Target, bacterial NADPH azoreductase: MAPKILVVCGSSREDGNLEQVVGLAATAARAAGAEVRELFLREVQLPMMVWGDPHQAMADEVVQVRALASWADGFVIGTPEYHGSMSGALKNWFDFLYAEFAGKFAGVVATTGGGTGDMSITAVKTCFQWCHGFVLPFHAAASAAAFTGAQLTDPRVIDRVERVGHDVARYAPLLRASFDAARTIEGPAGGVASLHGDAG

Starting nanobody, numbered sequentially rather than by an antibody scheme: QVQLQESGGGLVQPGGSLRLSCAASGSISDFLGVGWYRQPPGKQREWVATIFSDGSTKYADSVKGRFAISRDNAKNTVYLQMNDLKPEDTAVYYCNAGDDHSSSWGQGTQVTVSS

Predicted structure:
């Protein structure tokens, strides 16, 4: 079966630079044989996460983003770097998810004004790993200098983004299969997977 | 992670009734809400009805007055009573239980309404 990859554009605004970067990763994942869906957080009216609110937990937009994450075997997660971290919109998306990430694989890409993106990328990787997901030990960041006019032109950045897309498509189904097989193994021999039980 | 299992689907004539069950492997009182969804042939999954932990309910316009959602906490089960069934109600029906952290989906049960 084709790997199912969700590409997340973590900006709350129209962000042409980030959209090009995540779009390139989506194209690379498709070229690697993945079925790709794209989620633009600016297009989803996710409320600010509040614990214990049953109407929020079952709201259409929350159920929608949870269902998309559940559908995916893997993710490419893109963020602008805001104040050394991911966007608030992307963090709020993470706040609604947990089990939907367990055993799945993610690659991270970022856009920056001029920095390396290391802090924002690390923040995203930390959130995904906390939810028992696996992250690619590679990433891409595109500073403003990587663009000429409205177009991503830096060949080194293009190469890295494409590698993220290809590797997510490659490894996501392998990790998913191994994790799911371990869900029913009792005790520590099942590792983290057995804490989650059978997939729904 | 709580597992959900739907049952009660089948083949029924227009105007007939079915009751779907969504049984949880753990306590249903741990969820903030349980919803029913359906996926008609060749179409996207769509919302049908929700029962919230505070006991309130909501329904899609297309099923109001014909469907009733309820729960039995002692049996850890949520029901969808479907009356006056129409061919457009034909779909795979799924339950979804959500809490603050995430949600769980069942595997689905087929409902077919045809003469």
């Amino acid at each position: 079966m084709a790997p199912k990859i969700l590409v997340v554009c973590g900006s709350s605004r129209e962000d042409g630079n980030l959209e090009q970067v995540v779009g390139l990763a989506a194209t690379a994942a498709r070229a690697a044989g993945a079925e790709v869906r794209e989620l633009f957080l600016r297009e989803v009216q996710l409320p600010m996460m509040v614990w214990g609110d049953p109407h929020q937990a079952m709201a259409d937009e929350v159920v929608q983003v949870r269902a998309l994450a559940s559908w995916a075997d893997g993710f490419v997660i893109g963020t602008p770097e805001y104040h050394g971290s991911m966007s608030g919109a992307l963090k709020n998306w993470f706040d609604f998810l947990y089990a939907e990430f367990a055993g799945k694989f993610a690659g991270v890409v970022a856009t920056t004004g001029g920095g390396t993106g290391d802090m924002s990328i690390t923040a995203v990787k930390t959130c995904f790993q906390w939810c028992h997901g696996f992250v690619l030990p590679f990433h891409a960041a595109a500073s403003a200098a990587a663009f000429t006019g409205a177009q991503l032109t830096d060949p080194r950045v293009i190469d890295r983004v494409e590698r993220v897309g290809h590797d997510v498509a490659r490894y996501a189904p392998l990790l998913r299969a191994s994790f799911d097989a371990a869900r029913t193994i009792e005790g520590p021999a099942g590792g983290v997977a057995s804490l989650h039980g059978d997939a729904g | 992670q709580v597992q959900l299992q739907e049952s009660g689907g089948g083949l029924v004539q227009p105007g007939g009734s079915l009751r779907l069950s969504c049984a949880a492997s753990g306590s249903i009182s741990d969820f903030l809400g349980v919803g029913w969804y359906r996926q008609p042939p060749g179409k996207q999954r769509e919302w049908v009805a929700t029962i919230f932990s505070d006991g309130s309910t909501k329904y899609a316009d297309s099923v109001k007055g014909r469907f009733a959602i309820s729960r039995d906490n002692a049996k850890n089960t949520v029901y969808l009573q479907m009356n006056d069934l129409k061919p457009e109600d034909t779909a795979v029906y799924y339950c979804n239980a959500g809490d603050d952290h995430s949600s769980s989906w069942g595997q689905g049960t087929q409902v077919t309404v045809s003469s």

All structures and outcomes here were computed, and none was tested by experiment.

## Design 1: position 103

The first edit to the starting nanobody was leucine in place of Ser103, a CDR3 residue whose backbone hydrogen-bonded to the target's Glu100. The calculation favored it, and this design became the reference, the best so far and the base for further edits.

Leu103 gave up that bond and packed against the target's Val63 and Arg66, probably supplying nonpolar surface that serine lacked. Nearby, the binder's His101 gained backbone hydrogen bonds to the target's Arg66 and Ala99 and lost one to Tyr98, while the binder's Asp100 lost its backbone bond to Arg66.

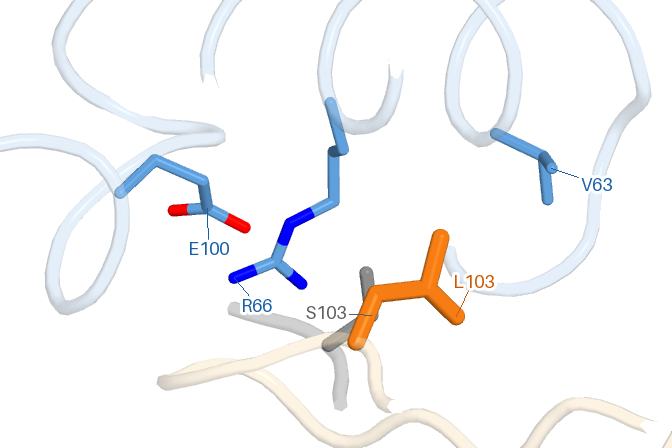
Leucine in place of Ser103 near the target's Val63, Arg66 and Glu100, with the old side chain gray, the new one orange and target residues blue. Here and below, any dashes link polar atoms that lie close in one sampled model; a bond that most other predictions lack is treated as absent in the text.

## Design 2: positions 32 and 52

This design had glutamate in place of Leu32 in CDR1 and histidine in place of Phe52 in CDR2. The leucine had rested on the target's Gly52, Pro54 and Ala57, and the phenylalanine on Pro54, His55 and Met58. The pair was predicted to be very harmful and was dropped.

No reliable binding pose emerged. Both edits brought polar groups to a largely nonpolar patch, though their effects could not be separated.

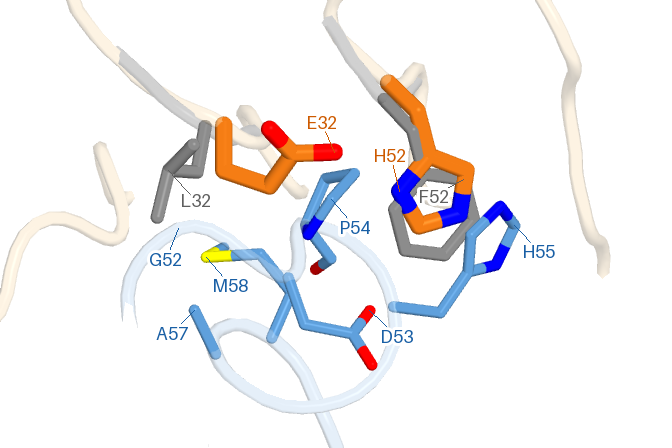
Glutamate in place of Leu32 and histidine in place of Phe52, overlaid on the earlier pose near the target's Gly52, Pro54, His55, Ala57 and Met58.

## Design 3: position 102

Alanine went in place of Ser102, whose backbone in CDR3 hydrogen-bonded to the target's Arg66. The edit was predicted to be harmless but no real gain, so the reference stayed.

Ala102 only grazed the target's Arg66, Ala99 and Glu100. The serine hydroxyl apparently contributed little.

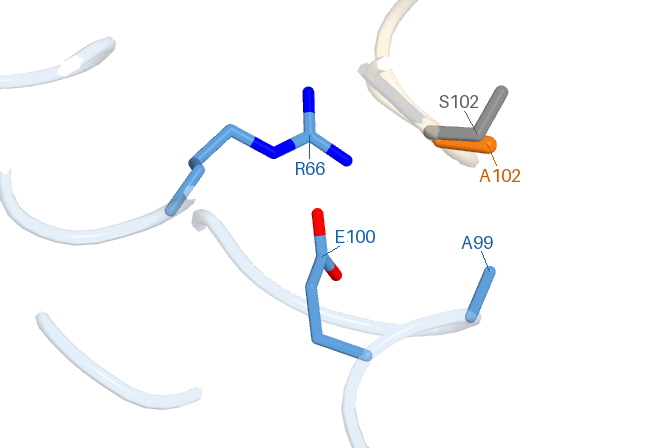
Alanine in place of Ser102, with the target's Arg66, Ala99 and Glu100.

## Design 4: position 56

In CDR2, methionine in place of Ser56 replaced a residue that hydrogen-bonded to the target's His55. The calculation strongly disfavored this design, and it was set aside.

The nanobody could not be placed with confidence. Methionine lacks a hydroxyl and is much longer, so it may have both removed the bond and crowded the site.

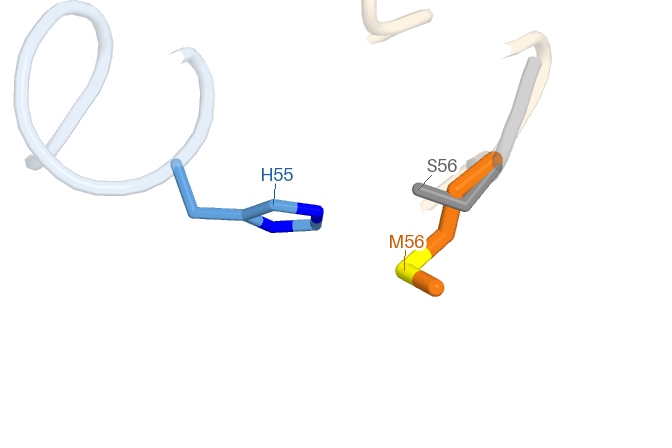
Methionine in place of Ser56, laid onto the earlier pose beside the target's His55.

## Design 5: position 52

The edit here was leucine in place of Phe52, the CDR2 ring lying against the target's Pro54, His55 and Met58. It was predicted to do great harm, and phenylalanine stayed.

The modelled pose became uncertain. Since leucine is also nonpolar, the patch probably needed the breadth and flat face of the ring as well.

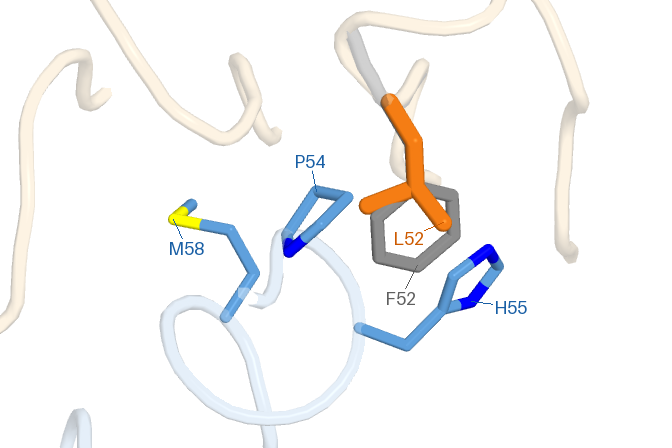
Leucine in place of Phe52, superposed on the earlier pose with the target's Pro54, His55 and Met58.

## Design 6: position 103

This design carried tyrosine in place of Leu103, which packed against the target's Val63 and Arg66. It was heavily disfavored, and the reference kept its leucine.

There was no dependable pose. With leucine preferred to both serine and tyrosine, the site seemed to suit a medium nonpolar side chain, a rigid ring perhaps being too large.

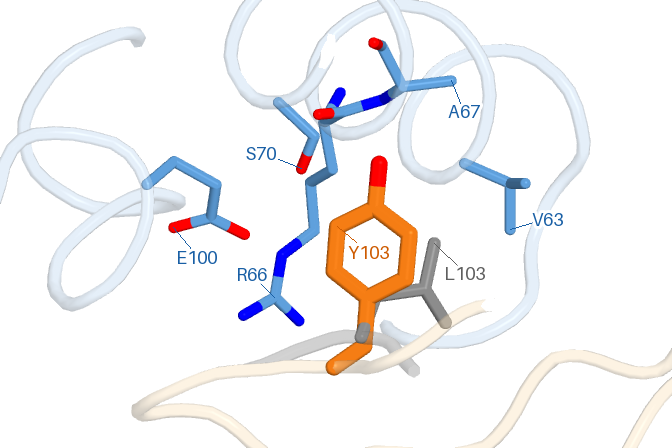
Tyrosine in place of Leu103, with the target's Val63, Arg66, Ala67, Ser70 and Glu100.

## Design 7: position 54

Alanine in place of Asp54 changed the other CDR2 residue that hydrogen-bonded to the target's His55. The predicted effect was severely harmful, so the edit was discarded.

No convincing complex formed in the calculation. A methyl group cannot accept a hydrogen bond as a carboxylate can, which suggested that this bond helped anchor the loop.

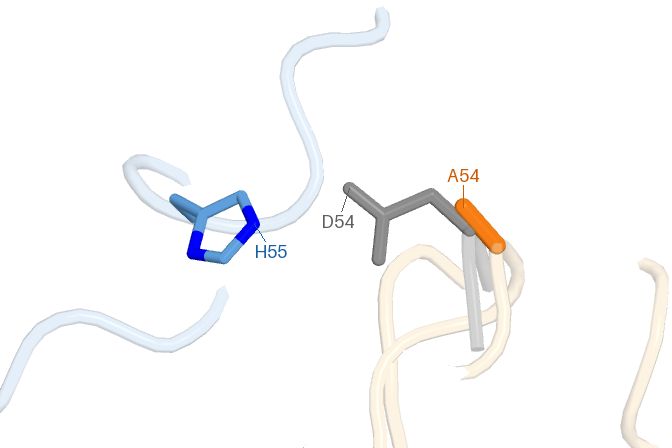
Alanine in place of Asp54, overlaid on the earlier pose next to the target's His55.

## Design 8: position 50

Next came serine in place of Thr50, a CDR2 residue packed against the target's Met58. The calculation disfavored the edit, and it was not kept.

Ser50 made no consistent contact with the target. Serine is threonine without its methyl group, so that small nonpolar group probably provided the contact with the methionine.

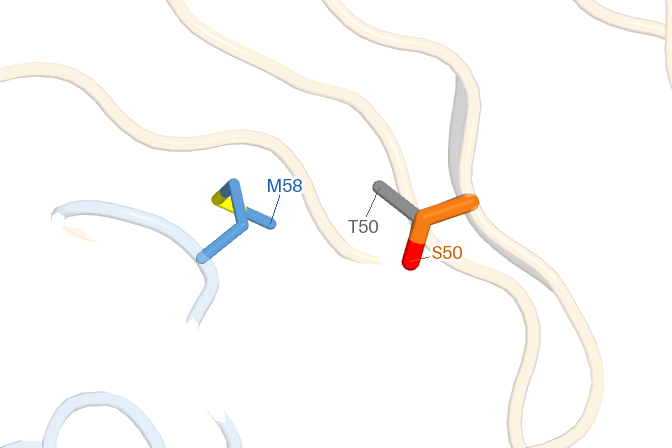
Serine in place of Thr50, with the target's Met58.

## Design 9: position 102

Aspartate was tried in place of Ser102, the CDR3 residue with a backbone bond to the target's Arg66. It was predicted to be highly harmful and went no further.

The pose was left unresolved. Because alanine had been tolerated, the missing hydroxyl was an unlikely cause. Added bulk, or a negative charge near the target's Glu100, was more plausible.

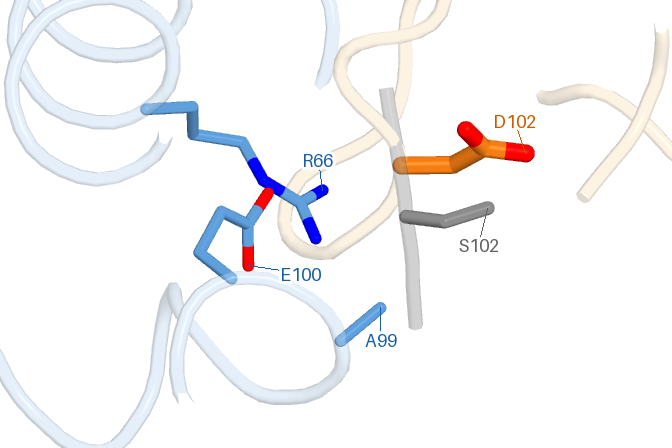
Aspartate in place of Ser102, laid onto the earlier pose near the target's Arg66, Ala99 and Glu100.

## Design 10: position 100

This design had serine in place of Asp100 in CDR3. The aspartate packed against the target's Met49 and Trp51 and hydrogen-bonded to Trp51 and the backbone of Gly52. The calculation strongly disfavored the change, leaving the reference as it was.

Ser100 retained only the packing against Trp51. It was probably too short to reach the target's Gly52 backbone.

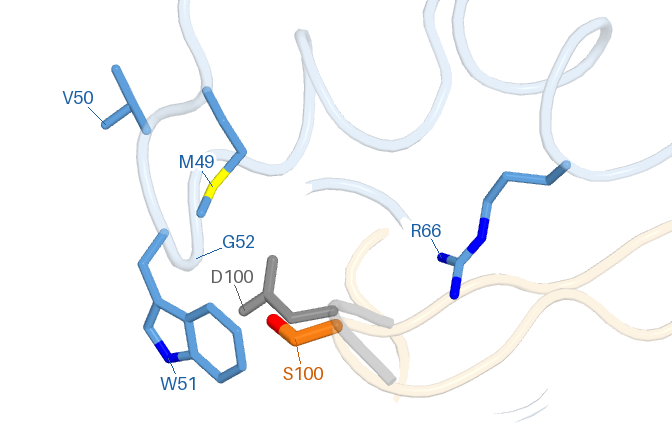
Serine in place of Asp100, with the target's Met49, Trp51, Gly52 and Arg66.

## Design 11: positions 35 and 52

Aspartate in place of Gly35 in CDR1 was combined with serine in place of Phe52 in CDR2. The glycine lightly brushed the target's Met58, while the ring covered Pro54, His55 and Met58. Together the edits were predicted to be very harmful, and neither was retained.

No trustworthy pose was found. Losing the ring could have been enough, as design 5 suggested, so the effect of a charge at position 35 remained unknown.

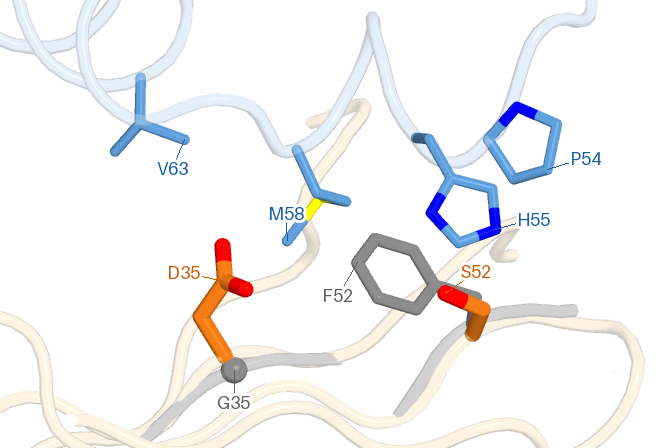
Aspartate in place of Gly35 and serine in place of Phe52, superposed on the earlier pose with the target's Pro54, His55, Met58 and Val63.

## Design 12: position 32

Isoleucine went in place of Leu32, the CDR1 side chain resting on the target's Gly52, Pro54 and Ala57. This was strongly disfavored, and leucine remained.

Ile32 had no stable target contact. The binder's Thr50 also lost its packing on the target's Met58, Phe52 its packing on Pro54, and Asp100 its bond to Trp51, although the binder's Asp54 gained packing on His55. Isoleucine matches leucine in size but branches nearer the backbone, so shape was the likely cause.

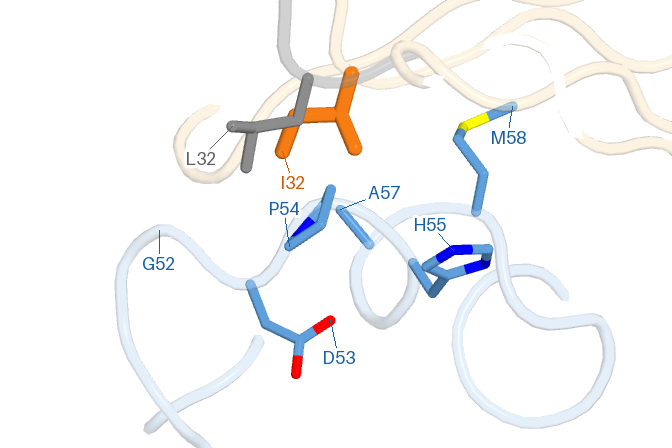
Isoleucine in place of Leu32, with the target's Gly52, Pro54, His55, Ala57 and Met58.

## Design 13: position 33

The edit was valine in place of Gly33, a CDR1 residue in marginal contact with the target's Met58. A large harmful effect was predicted, and the edit was dropped.

The nanobody had no well-defined placement. There may have been no room for a branched side chain, or the loop may have needed glycine's backbone freedom.

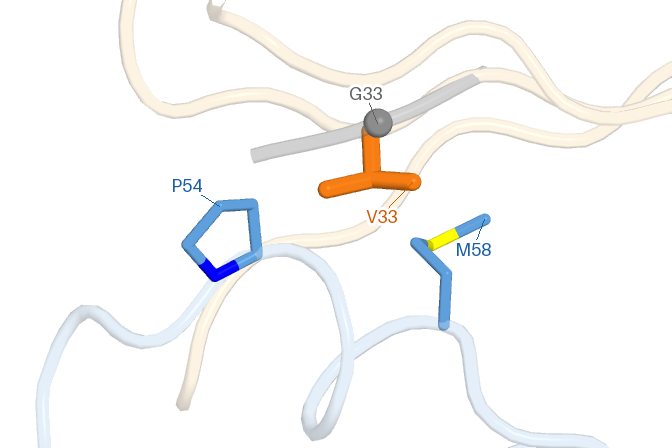
Valine in place of Gly33, overlaid on the earlier pose near the target's Pro54 and Met58.

## Design 14: position 99

In CDR3, phenylalanine went in place of Asp99, whose backbone hydrogen-bonded to the target's Arg66. The calculation disfavored it by a wide margin, and the reference was unchanged.

No credible pose resulted. A backbone bond does not itself require aspartate, so the contacts did not explain this, though the large ring may have crowded the interface or reshaped the loop.

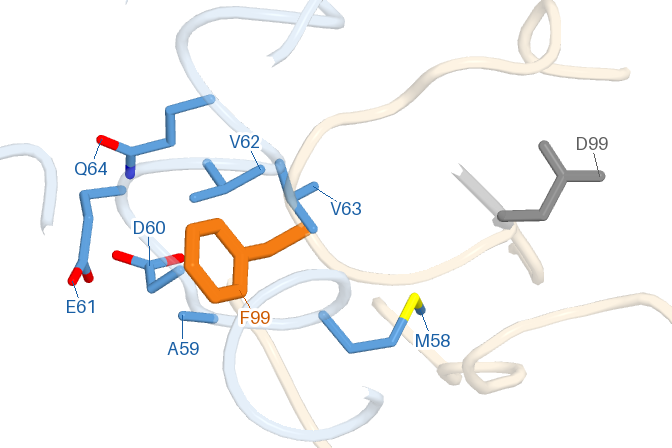
Phenylalanine in place of Asp99, laid onto the earlier pose beside the target's stretch from Met58 to Gln64.

## Design 15: position 100

Asparagine in place of Asp100 altered the CDR3 residue that touched the target's Met49 and hydrogen-bonded to Trp51 and the Gly52 backbone. The edit was predicted to be helpful, and this design became the reference.

Asn100 kept the packing on Trp51 and the bond to Gly52, but lost the Met49 contact and the bond to Trp51. Unlike serine, asparagine preserves aspartate's reach, and a neutral amide is probably less costly to bury beside a tryptophan than a charge.

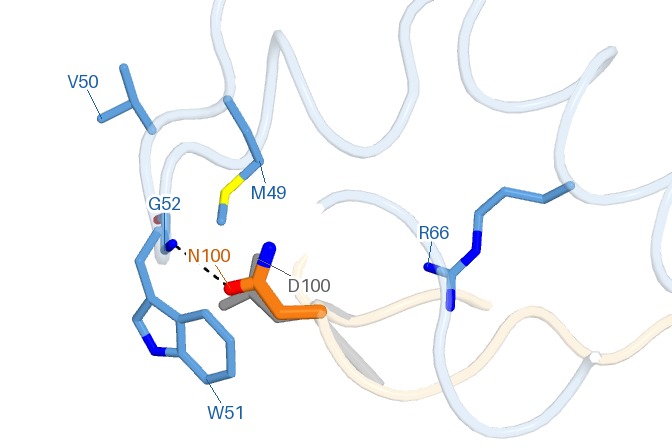
Asparagine in place of Asp100, with the target's Met49, Trp51, Gly52 and Arg66.

## Design 16: position 53

This design had leucine in place of Ser53, a CDR2 residue that only skimmed the target's Pro54. It was disfavored by the calculation and was not carried forward.

Leu53 still scarcely reached Pro54. The binder's framework Tyr37 gained a hydrogen bond to the target's Asp60, while the binder's Thr50 lost its packing on Met58. The larger side chain may have shifted the nanobody without adding useful contact of its own.

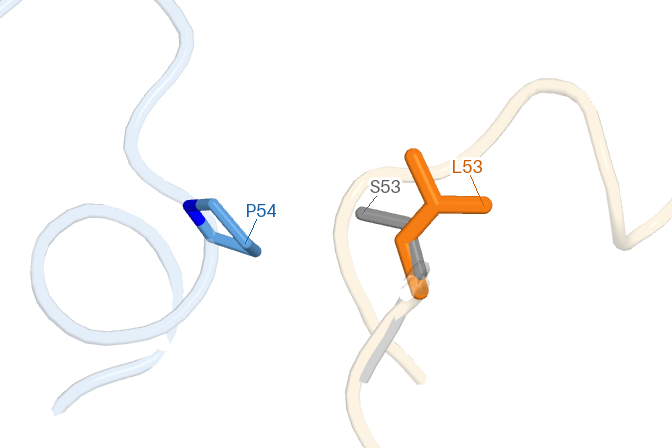
Leucine in place of Ser53, with the target's Pro54.

## Design 17: positions 32 and 56

Threonine in place of Leu32 in CDR1 was paired with glutamine in place of Ser56 in CDR2. The leucine had packed against the target's Gly52, Pro54 and Ala57, and the serine had hydrogen-bonded to His55. The combination was predicted to be very harmful and was abandoned.

The calculation gave no reliable arrangement. Threonine branches near the backbone like isoleucine, and glutamine is long like methionine, so either edit could have repeated an earlier problem.

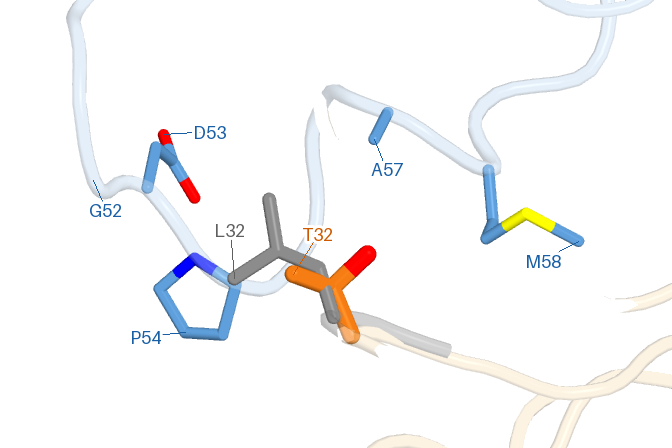
Threonine in place of Leu32, with the target's Gly52, Pro54, Ala57 and Met58.

## Design 18: positions 98 and 101

Two CDR3 edits came together, alanine in place of Gly98 and tyrosine in place of His101. The glycine grazed the target's Met58. The histidine packed against the target's Trp51 and Tyr98, and its backbone bonded to Arg66 and Ala99. The calculation favored the pair, making this the new reference.

The binder's Tyr101 kept all of those contacts, and its Ala98 lightly touched the target's Ala57, Met58 and Arg66. Elsewhere, the binder's Tyr37 lost packing on the target's Val63, and Leu103 on Met58. A larger ring may have fitted the target's aromatic pair better, or alanine may have steadied the loop, but neither edit was tried alone.

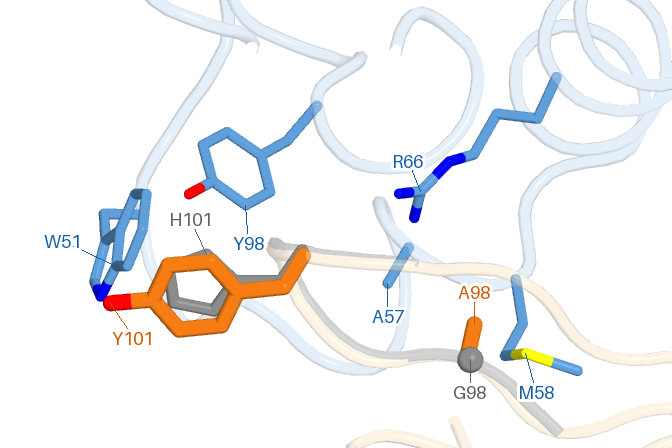
Alanine in place of Gly98 and tyrosine in place of His101, with the target's Trp51, Ala57, Met58, Arg66 and Tyr98.

## What the predictions favored

Design 18 was the best overall, strongly favored over the start and with a confidently predicted interface. All its edits lay in CDR3: Ala98, Asn100, Tyr101 and Leu103.

Its sequence: QVQLQESGGGLVQPGGSLRLSCAASGSISDFLGVGWYRQPPGKQREWVATIFSDGSTKYADSVKGRFAISRDNAKNTVYLQMNDLKPEDTAVYYCNAADNYSLSWGQGTQVTVSS

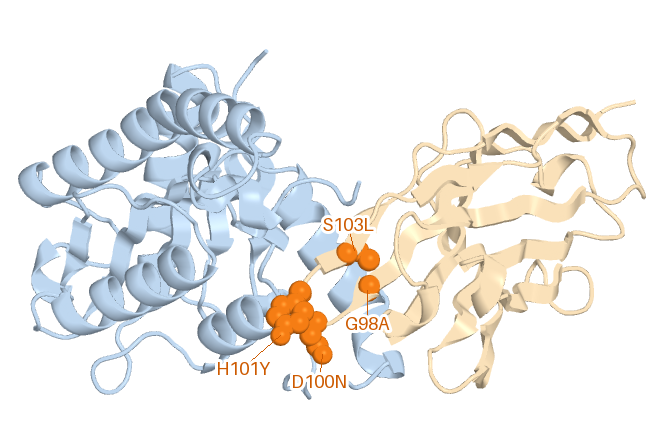
The whole final complex, with the target pale blue, the binder pale orange and side chains that differ from the start as orange spheres.

Against the target's surface from Gly52 to Met58, the predictions favored closely fitting nonpolar groups on the binder: leucine at 32, phenylalanine at 52 and threonine's methyl at 50. Short polar side chains, the binder's Asp54 and Ser56, suited the target's His55.

In CDR3, they favored a neutral amide at 100 reaching the target's Gly52 backbone, and a medium aliphatic side chain at 103 against Val63 and Arg66. An aromatic ring at 101 lay against the target's Trp51 and Tyr98, with tyrosine supported only alongside alanine at 98. The backbone of binder residues 99, 101 and 102 bonded to the target's Arg66. In the framework, Trp105 packed on the target's Val63 and Gln3 bonded to Asp198, though neither was varied.

The predictions argued against added bulk at binder positions 33, 53, 56 and 99, a large ring at 103, aspartate at 102, and shorter side chains at 50, 54 and 100. Even similar nonpolar replacements at 32 and 52 were strongly disfavored, so this target appeared to want the exact shape as well as matching chemistry.